# A nanobody against a LysR substrate-binding domain

The target is a LysR substrate-binding domain-containing protein from Secundilactobacillus paracollinoides. The nanobody's site on it consists mostly of loops, with some strand and helix.

Target sequence: MTPTAAGRAILKEAQTIFTGVDAIKQIAEAQRGHAQVAFACLPCLNDWVIPNTLCQLRQSLPELAVSTTTANSGAIVDQVRADGVPFDIVIQDADDGQHRGVTYQPLFQDQYVLYVGRRSPLYGREMITYADVLAQPYIAYRDEFQTRNGGLTAMIAQRPRPNVQFRTDSLAVMKHLIASDDYVAFFPRYMSQQDSYLQSGAIQRLTVVDQPLTFTVSVVRRRQVALSSQETGVIENLEKVIRSAKLNPTDLKEGVPLSQN

Starting nanobody: QVQLVESGGGLVQAGGSLRLSCAASGFTFSINQMGWYRQAPGKQRELVAAILPDDSTYYADFVKGRFTISRGNAKNTVYLQMNSLSVEDTAVYYCATYYQGPGVPYAKDYWGQGTQVTVSS

Backbone model:
């Protein structure tokens, strides 16, 4: 439905009002000495990276109120661009942040691995090929392999897509079905470091040796806008968690246009 | 610049051995996966062997224990020792890596120029 000219004018004024309300709230909160930071992140970070960061923040910045939400990368970048949140944590993809308004600060790099359960014919192997993955029933997260843009879909753009037989937006549902049935799925390797399914052997991670699916996890923020000391403190504690977990460093450089190198 | 240069190919009789070498430069060798691929005339390029940063190795089923991949991090070189060669092993052998360089969002594959291995009966 297309708004009328009057409808468009009303929407413009409403957006101005909401922006002003948010600014007033931030001023009032700063005056009371109760700083707040809100950010969004990818769901795969919630297994241990985000919880460990929040635990660290309780010790290092005990007066700071922190809230987190979960969204896909596209929604996260849109929120940062629209000044809805000061920064977010994303998997950085081919959309290099040279879109007007955002830039990326790399944190670490990793790769996807294949999760398999005991009922999969691949269980007991440590290294496989991409052809082995194609032979298995696959459970997909959200819109994986349905669009060309971003994430795993972009990484395999020149390869056949997995045999998706089930789709969900729940990582918990995915892991349960992998553990109890013969479905397989790609998961970020860093998730497996503190995953009870792998500790028990109900799920095994496998390396795909002829298609390493390497990615970088980054902070996304508005270009040319300074973060507060509280926001910087959140990122610093996240970086401490990453270092203590010995996640791989990245060769990506802060602020360098990705498509021009 | 990422560069991969293969050597050690040549003509060998069936049952013989060859050792291929791949000198690598332009990236951090010790933390990147290295692989050997081959392509025979009229066929698609296929993985022969891979070595991961932790020195874990993978071999295609057709290798049947005849080949060994290894690497020397001090020399930035990956090797393929090929024993018990047969005419079916005749191909151009390529060294490859996946590397994510500065300023790119995903890793790219990089290939050497290849070295010819010809096995005569």
């Amino acid at each position: 439905m297309t708004p009328t000219a009057a409808g468009r004018a009303i929407l413009k004024e409403a957006q101005t009002i909401f922006t002003g309300v948010d600014a007033i709230k931030q001023i009032a909160e700063a005056q009371r000495g109760h700083a707040q930071v809100a950010f969004a992140c990818l769901p795969c970070l919630n297994d241990w990276v985000i919880p460990n960061t929040l635990c660290q923040l309780r010790q290092s910045l005990p007066e700071l109120a922190v809230s987190t939400t979960t969204a896909n990368s596209g929604a996260i970048v849109d929120q940062v661009r629209a000044d809805g949140v000061p920064f977010d944590i994303v998997i950085q993809d081919a959309d290099d942040g040279q879109h007007r308004g955002v830039t990326y600060q790399p944190l670490f790099q990793d790769q996807y691995v294949l999760y398999v359960g005991r009922r999969s014919p691949l269980y007991g192997r440590e290294m496989i090929t991409y052809a082995d993955v194609l032979a298995q029933p696959y459970i997909a997260y959200r819109d994986e392999f349905q669009t060309r843009n971003g994430g795993l879909t972009a990484m395999i753009a020149q390869r056949p897509r997995p045999n998706v037989q089930f789709r969900t937006d729940s990582l918990a549902v995915m892991k349960h079905l992998i553990a109890s049935d013969d479905y397989v799925a790609f998961f970020p390797r860093y998730m497996s470091q503190q995953d009870s399914y792998l500790q028990s052997g109900a799920i095994q991670r496998l390396t795909v040796v002829d298609q390493p699916l390497t990615f970088t996890v980054s902070v996304v923020r508005r270009r040319q806008v300074a973060l507060s000391s509280q926001e910087t403190g959140v990122i610093e504690n996240l970086e401490k968690v990453i270092r203590s977990a010995k996640l791989n460093p990245t060769d990506l450089k802060e602020g360098v246009p990705l498509s021009q190198n | 610049q990422v560069q991969l240069v293969e050597s050690g190919g040549g003509l060998v009789q069936a049952g013989g051995s060859l050792r291929l070498s791949c000198a690598a430069s332009g990236f951090t060798f010790s933390i990147n996966q290295m692989g050997w691929y081959r392509q025979a005339p009229g066929k698609q390029r296929e993985l022969v062997a891979a070595i991961l940063p932790d020195d874990s190795t993978y071999y295609a089923d057709f290798v049947k224990g005849r080949f060994t991949i290894s690497r020397g991090n001090a020399k930035n070189t990956v090797y393929l020792q090929m024993n018990s060669l047969s005419v079916e092993d005749t191909a151009v052998y390529y060294c490859a890596t996946y590397y994510q360089g500065p300023g790119v969002p995903y890793a790219k594959d990089y290939w050497g120029q290849g070295t010819q291995v010809t096995v005569s009966s």

Numbering runs sequentially along each chain, without an antibody scheme. Every structure here, and every gain, loss or tie, is a computational estimate rather than a measurement.

At the start, the binder's CDR2 loop rests on target Met127, Thr129 and Val209, and CDR1 hydrogen-bonds to the Val209 backbone. CDR3 reaches the target around Asp93, Met155, Asp210, Thr216 and Asp251. Each mutant is built on the running best, initially this starting design.

## CDR3 and CDR2 at the target surface

The mutant with binder proline 102 to leucine is predicted to be a severely compromised binder. Pro102 only grazes target Asp251 and Leu252, yet with leucine no reliable binding mode emerges. Proline's ring restricts the backbone, so it may be holding CDR3 in shape.

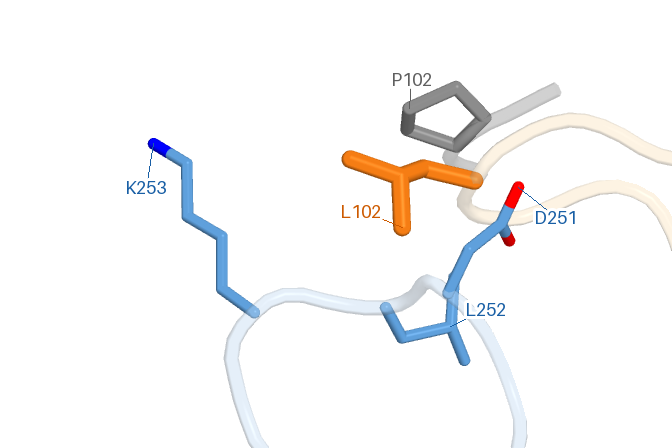
Proline 102 to leucine beside target Asp251, Leu252 and Lys253, with the old side chain gray, the new one orange and target residues blue. Throughout, dashed lines are the polar contacts of just the one model drawn; a bond that most other predictions lack is treated as absent in the text.

Threonine 57 to valine with tyrosine 58 to asparagine on the binder sends predicted binding far down. Thr57 brushes target Met127, while Tyr58 lies against Met127, Thr129 and Val209. The mutant cannot be placed with confidence. Losing the broad aromatic ring is a plausible cause, although the two substitutions are not tested separately.

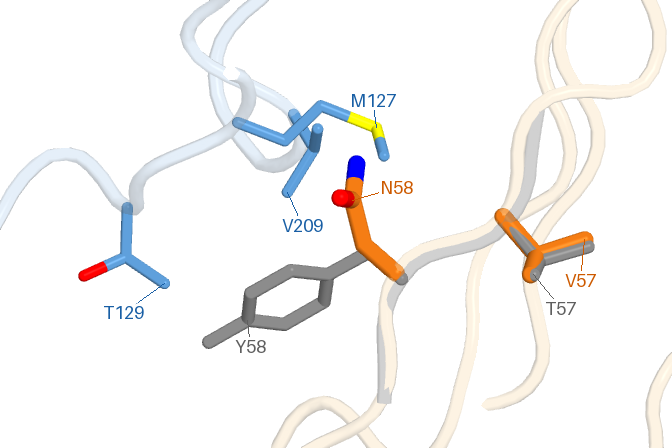
Threonine 57 to valine and tyrosine 58 to asparagine, overlaid on the earlier pose, with target Met127, Thr129 and Val209.

Computed affinity after binder tyrosine 99 to aspartate is about unchanged, and the substitution is not kept. The hydrogen bond from Tyr99 to target Asp251 disappears, and Asp99 finds no lasting partner. The nanobody shifts, however: its Ile31 meets target Lys253, its Tyr37 meets Asp210, and its Val104 backbone hydrogen-bonds to Thr216. These gains may offset the loss.

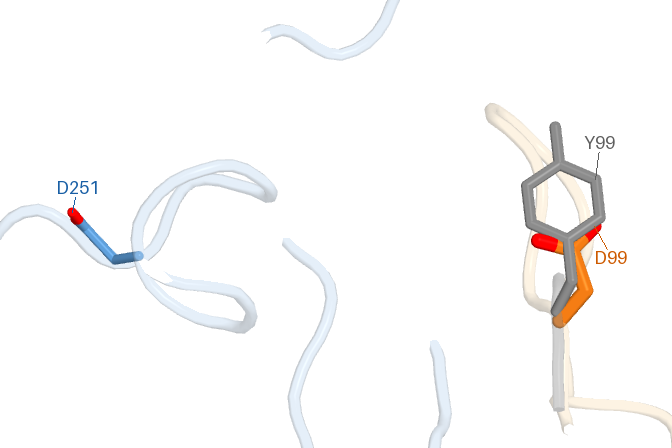
Tyrosine 99 to aspartate, with target Asp251.

## Around target Met127

With binder threonine 57 to tryptophan, the modelled complex seems more loosely bound. Light contact with target Met127 gives way to an uncertain placement, perhaps because the bulky indole fits poorly where a small, branched side chain sits.

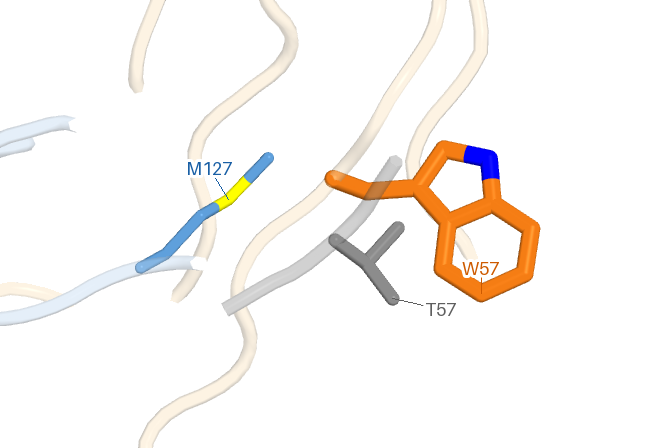
Threonine 57 to tryptophan, with target Met127.

Predicted binding after binder serine 56 to aspartate is far worse than that of the running best. Ser56 also just skims target Met127, and the mutant has no dependable pose. A charged carboxylate may be costly beside that nonpolar side chain.

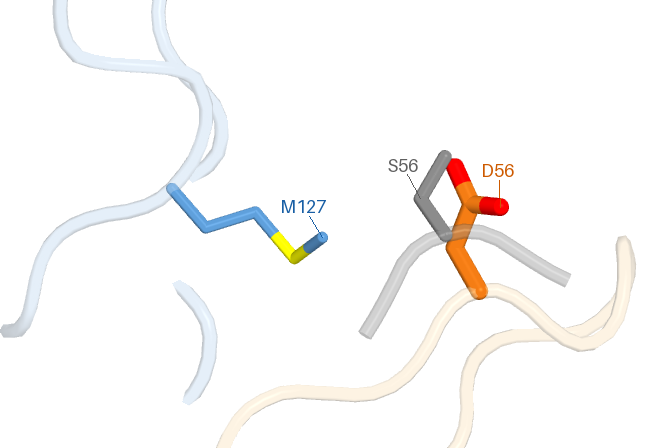
Serine 56 to aspartate, with target Met127.

## Along the CDR3 loop

The mutant combining binder glycine 103 to methionine and tyrosine 106 to glutamate is modelled as a much poorer binder. Gly103 lightly touches the target's C-terminal stretch. Tyr106 rests on target Asp93, Ala94 and Met155 and hydrogen-bonds to the Gly151 backbone. No convincing complex remains. Glutamate removes a ring and may repel Asp93, but the lost glycine could also be responsible.

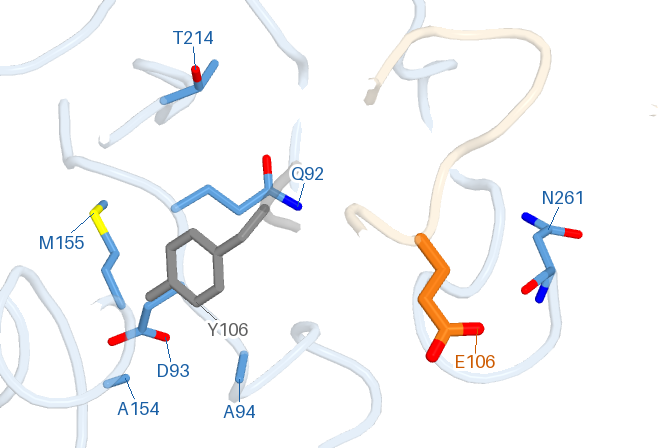
Tyrosine 106 to glutamate, overlaid on the earlier pose, with target residues including Asp93, Ala94 and Met155.

Glutamine 100 to histidine on the binder leaves predicted binding roughly flat and is not carried forward. Gln100 hydrogen-bonds to target Thr216. Histidine keeps that bond, adds one to the Thr216 backbone, and presses against Phe215 and Thr216. Extra contacts thus need not improve a design.

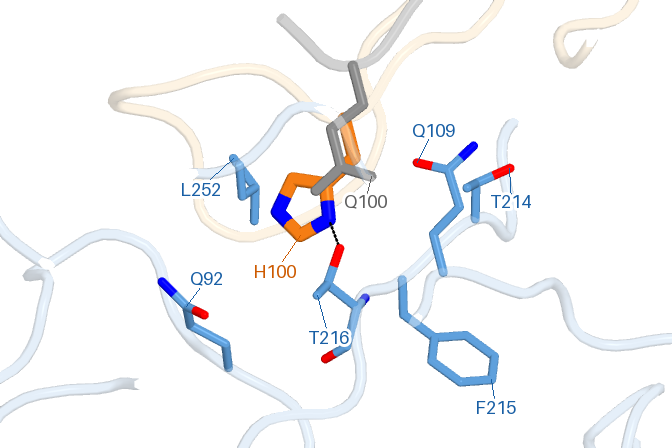
Glutamine 100 to histidine, with target residues including Phe215 and Thr216.

Expected affinity after binder valine 104 to glutamine is improved, making this the running best. Val104 grazes target Leu252, Leu258 and Asn261, whereas Gln104 has no persistent target contact. Elsewhere, binder Tyr106 gains a hydrogen bond to target Asp93. The benefit may be indirect, with a polar side chain facing water and letting the loop settle differently.

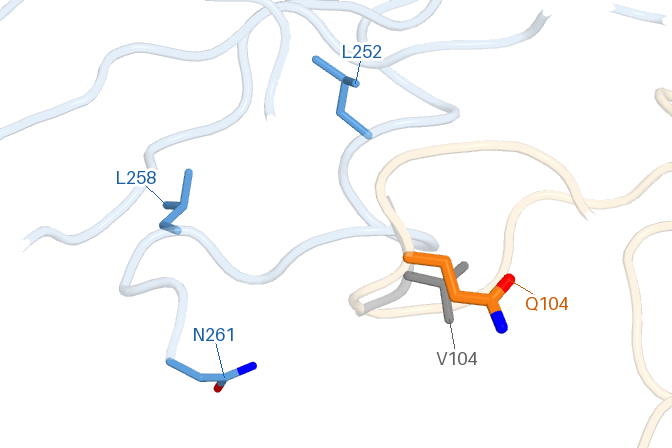
Valine 104 to glutamine, with target Leu252, Leu258 and Asn261.

## Near Met127 and the target's C-terminal stretch

With binder leucine 52 to tryptophan and glutamine 104 to lysine, the computed complex seems far more loosely bound. Leu52 in CDR2 sits against target Met127, Gln104 has no regular partner, and the mutant finds no clear placement. Crowding at 52 or the new charge at 104 could be to blame.

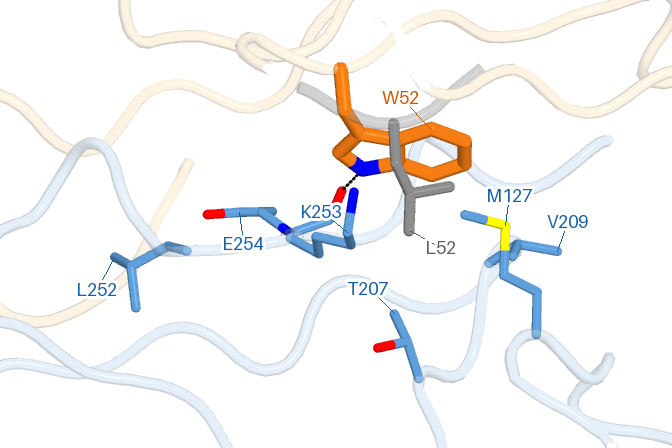
Leucine 52 to tryptophan, with target residues including Met127, Val209 and Lys253.

Predicted binding after binder glycine 103 to isoleucine is worse than that of the running best. Gly103 now has no stable target contact. Isoleucine brushes target Asp96, Leu252 and Leu258, and binder Tyr106 gains packing against target Ala94. These contacts do not explain the decline.

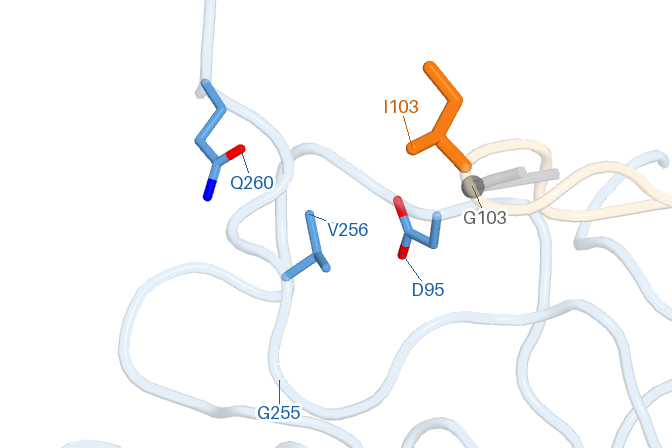
Glycine 103 to isoleucine, with target Asp95, Gly255, Val256 and Gln260.

The mutant with binder glycine 103 to leucine is predicted to be a badly weakened binder. Although glycine has no lasting contact to lose, the mutant lacks a trustworthy pose. Together with the isoleucine result, this suggests that CDR3 needs glycine's small size or backbone freedom here.

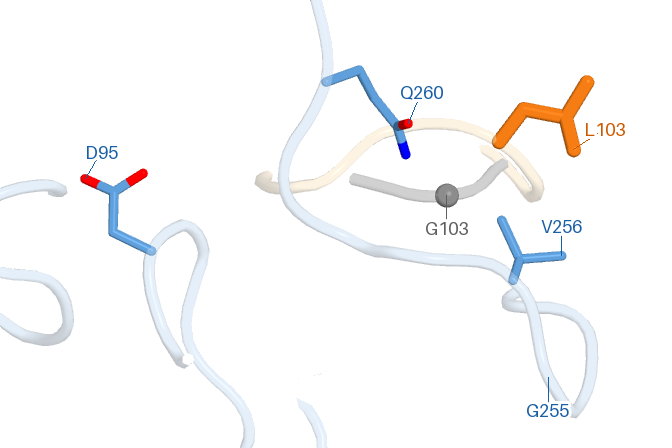
Glycine 103 to leucine, with target Asp95, Gly255, Val256 and Gln260.

## The target segment from Val209 to Thr216

Aspartate 55 to glycine with glutamine 100 to leucine on the binder brings predicted binding up, and both join Gln104 in the running best. Position 55 in CDR2 makes no consistent target contact before or after. Gln100, by now hydrogen-bonded to target Gln109 and Thr216, gives way to a leucine nestled against Gln109, Thr214 and Phe215. Binder Ala107 gains a backbone-to-backbone hydrogen bond with target Thr214, while binder Tyr106 loses its packing against Gly151. Nonpolar packing may suit this strand, but neither substitution can be credited alone.

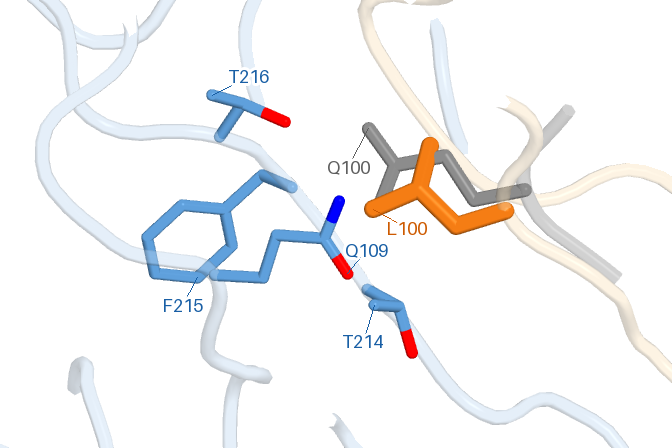
Glutamine 100 to leucine, with target Gln109, Thr214, Phe215 and Thr216.

Computed affinity after binder glutamine 33 to serine is reduced. Gln33 in CDR1 hydrogen-bonds to the target's Val209 backbone and leans on Pro212. Serine keeps neither contact, probably because it is too short to reach.

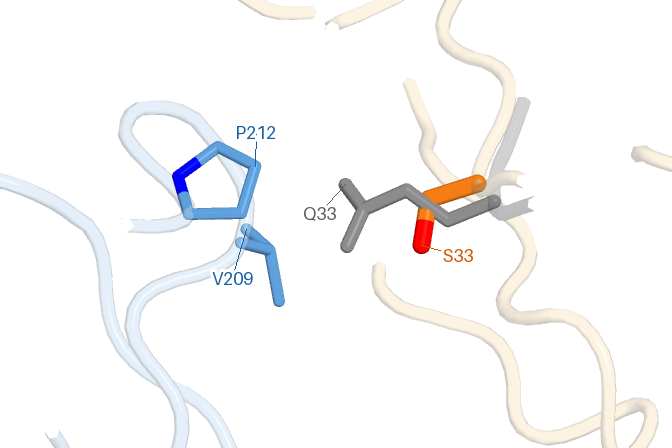
Glutamine 33 to serine, with target Val209 and Pro212.

With binder leucine 52 to methionine, the modelled complex seems more tightly bound, and the substitution is kept. Leu52 contacts target Met127, while Met52 reaches both Met127 and Val209. Binder Tyr106 regains packing against target Gly151 and binder Ala107 settles against Thr214, though binder Ser56 loses its packing against Met127. A slender, flexible side chain may follow this nonpolar surface better than a branched or bulky one.

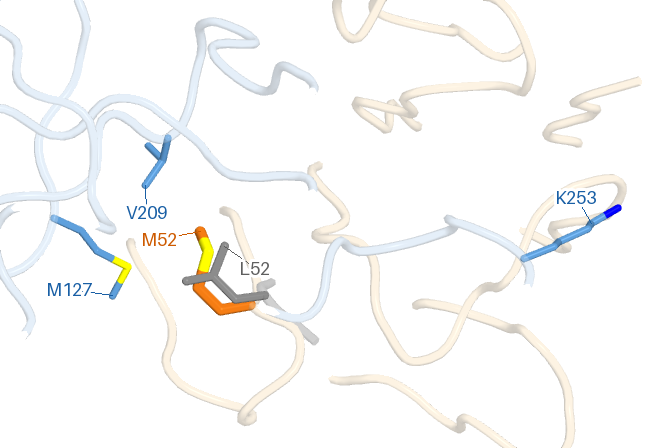
Leucine 52 to methionine, with target Met127, Val209 and Lys253.

## The whole interface

The best design overall carries leucine 52 to methionine, aspartate 55 to glycine, glutamine 100 to leucine and valine 104 to glutamine. It is predicted to bind far better than the start, with moderate confidence in the modelled interface.

Final nanobody: QVQLVESGGGLVQAGGSLRLSCAASGFTFSINQMGWYRQAPGKQRELVAAIMPDGSTYYADFVKGRFTISRGNAKNTVYLQMNSLSVEDTAVYYCATYYLGPGQPYAKDYWGQGTQVTVSS

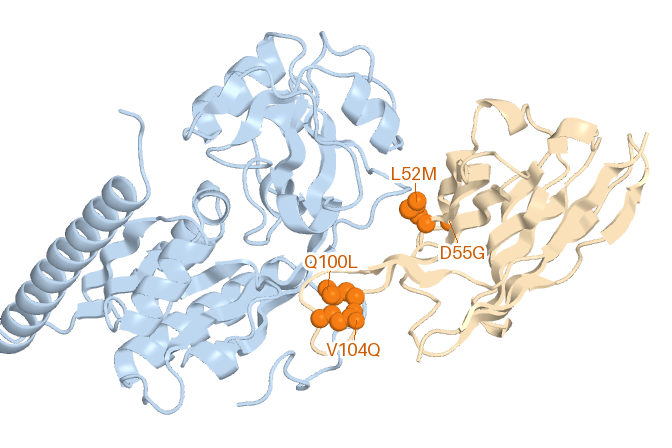
The final complex, with the target pale blue, the binder pale orange and side chains that differ from the start as orange spheres.

The predictions favor a binder that covers target Met127 and Val209 with flexible, nonpolar Met52 and aromatic Tyr58. They also favor side chains long enough to hydrogen-bond to the target's backbone: Gln33 to Val209, Tyr98 to Asp210 and Tyr106 to Gly151. Binder Leu100 and Ala107 engage the strand around target Thr214, although histidine and glutamine also appear workable at 100. Binder Pro105 and Tyr106 cover target Asp93, and framework Tyr37 meets Asp210. The roles of Tyr37, Tyr98, Pro105 and Ala107 rest on modelled contacts alone.

Within CDR3, the predictions favor keeping Pro102 and Gly103 and placing neutral, polar glutamine at 104, even though these residues touch the target little. They disfavor bulky side chains at binder positions 57 and 103, aspartate at 56 and a short side chain at 33. Tryptophan at 52, lysine at 104 and loss of the rings at 58 or 106 also look best avoided, though that evidence comes only from paired substitutions.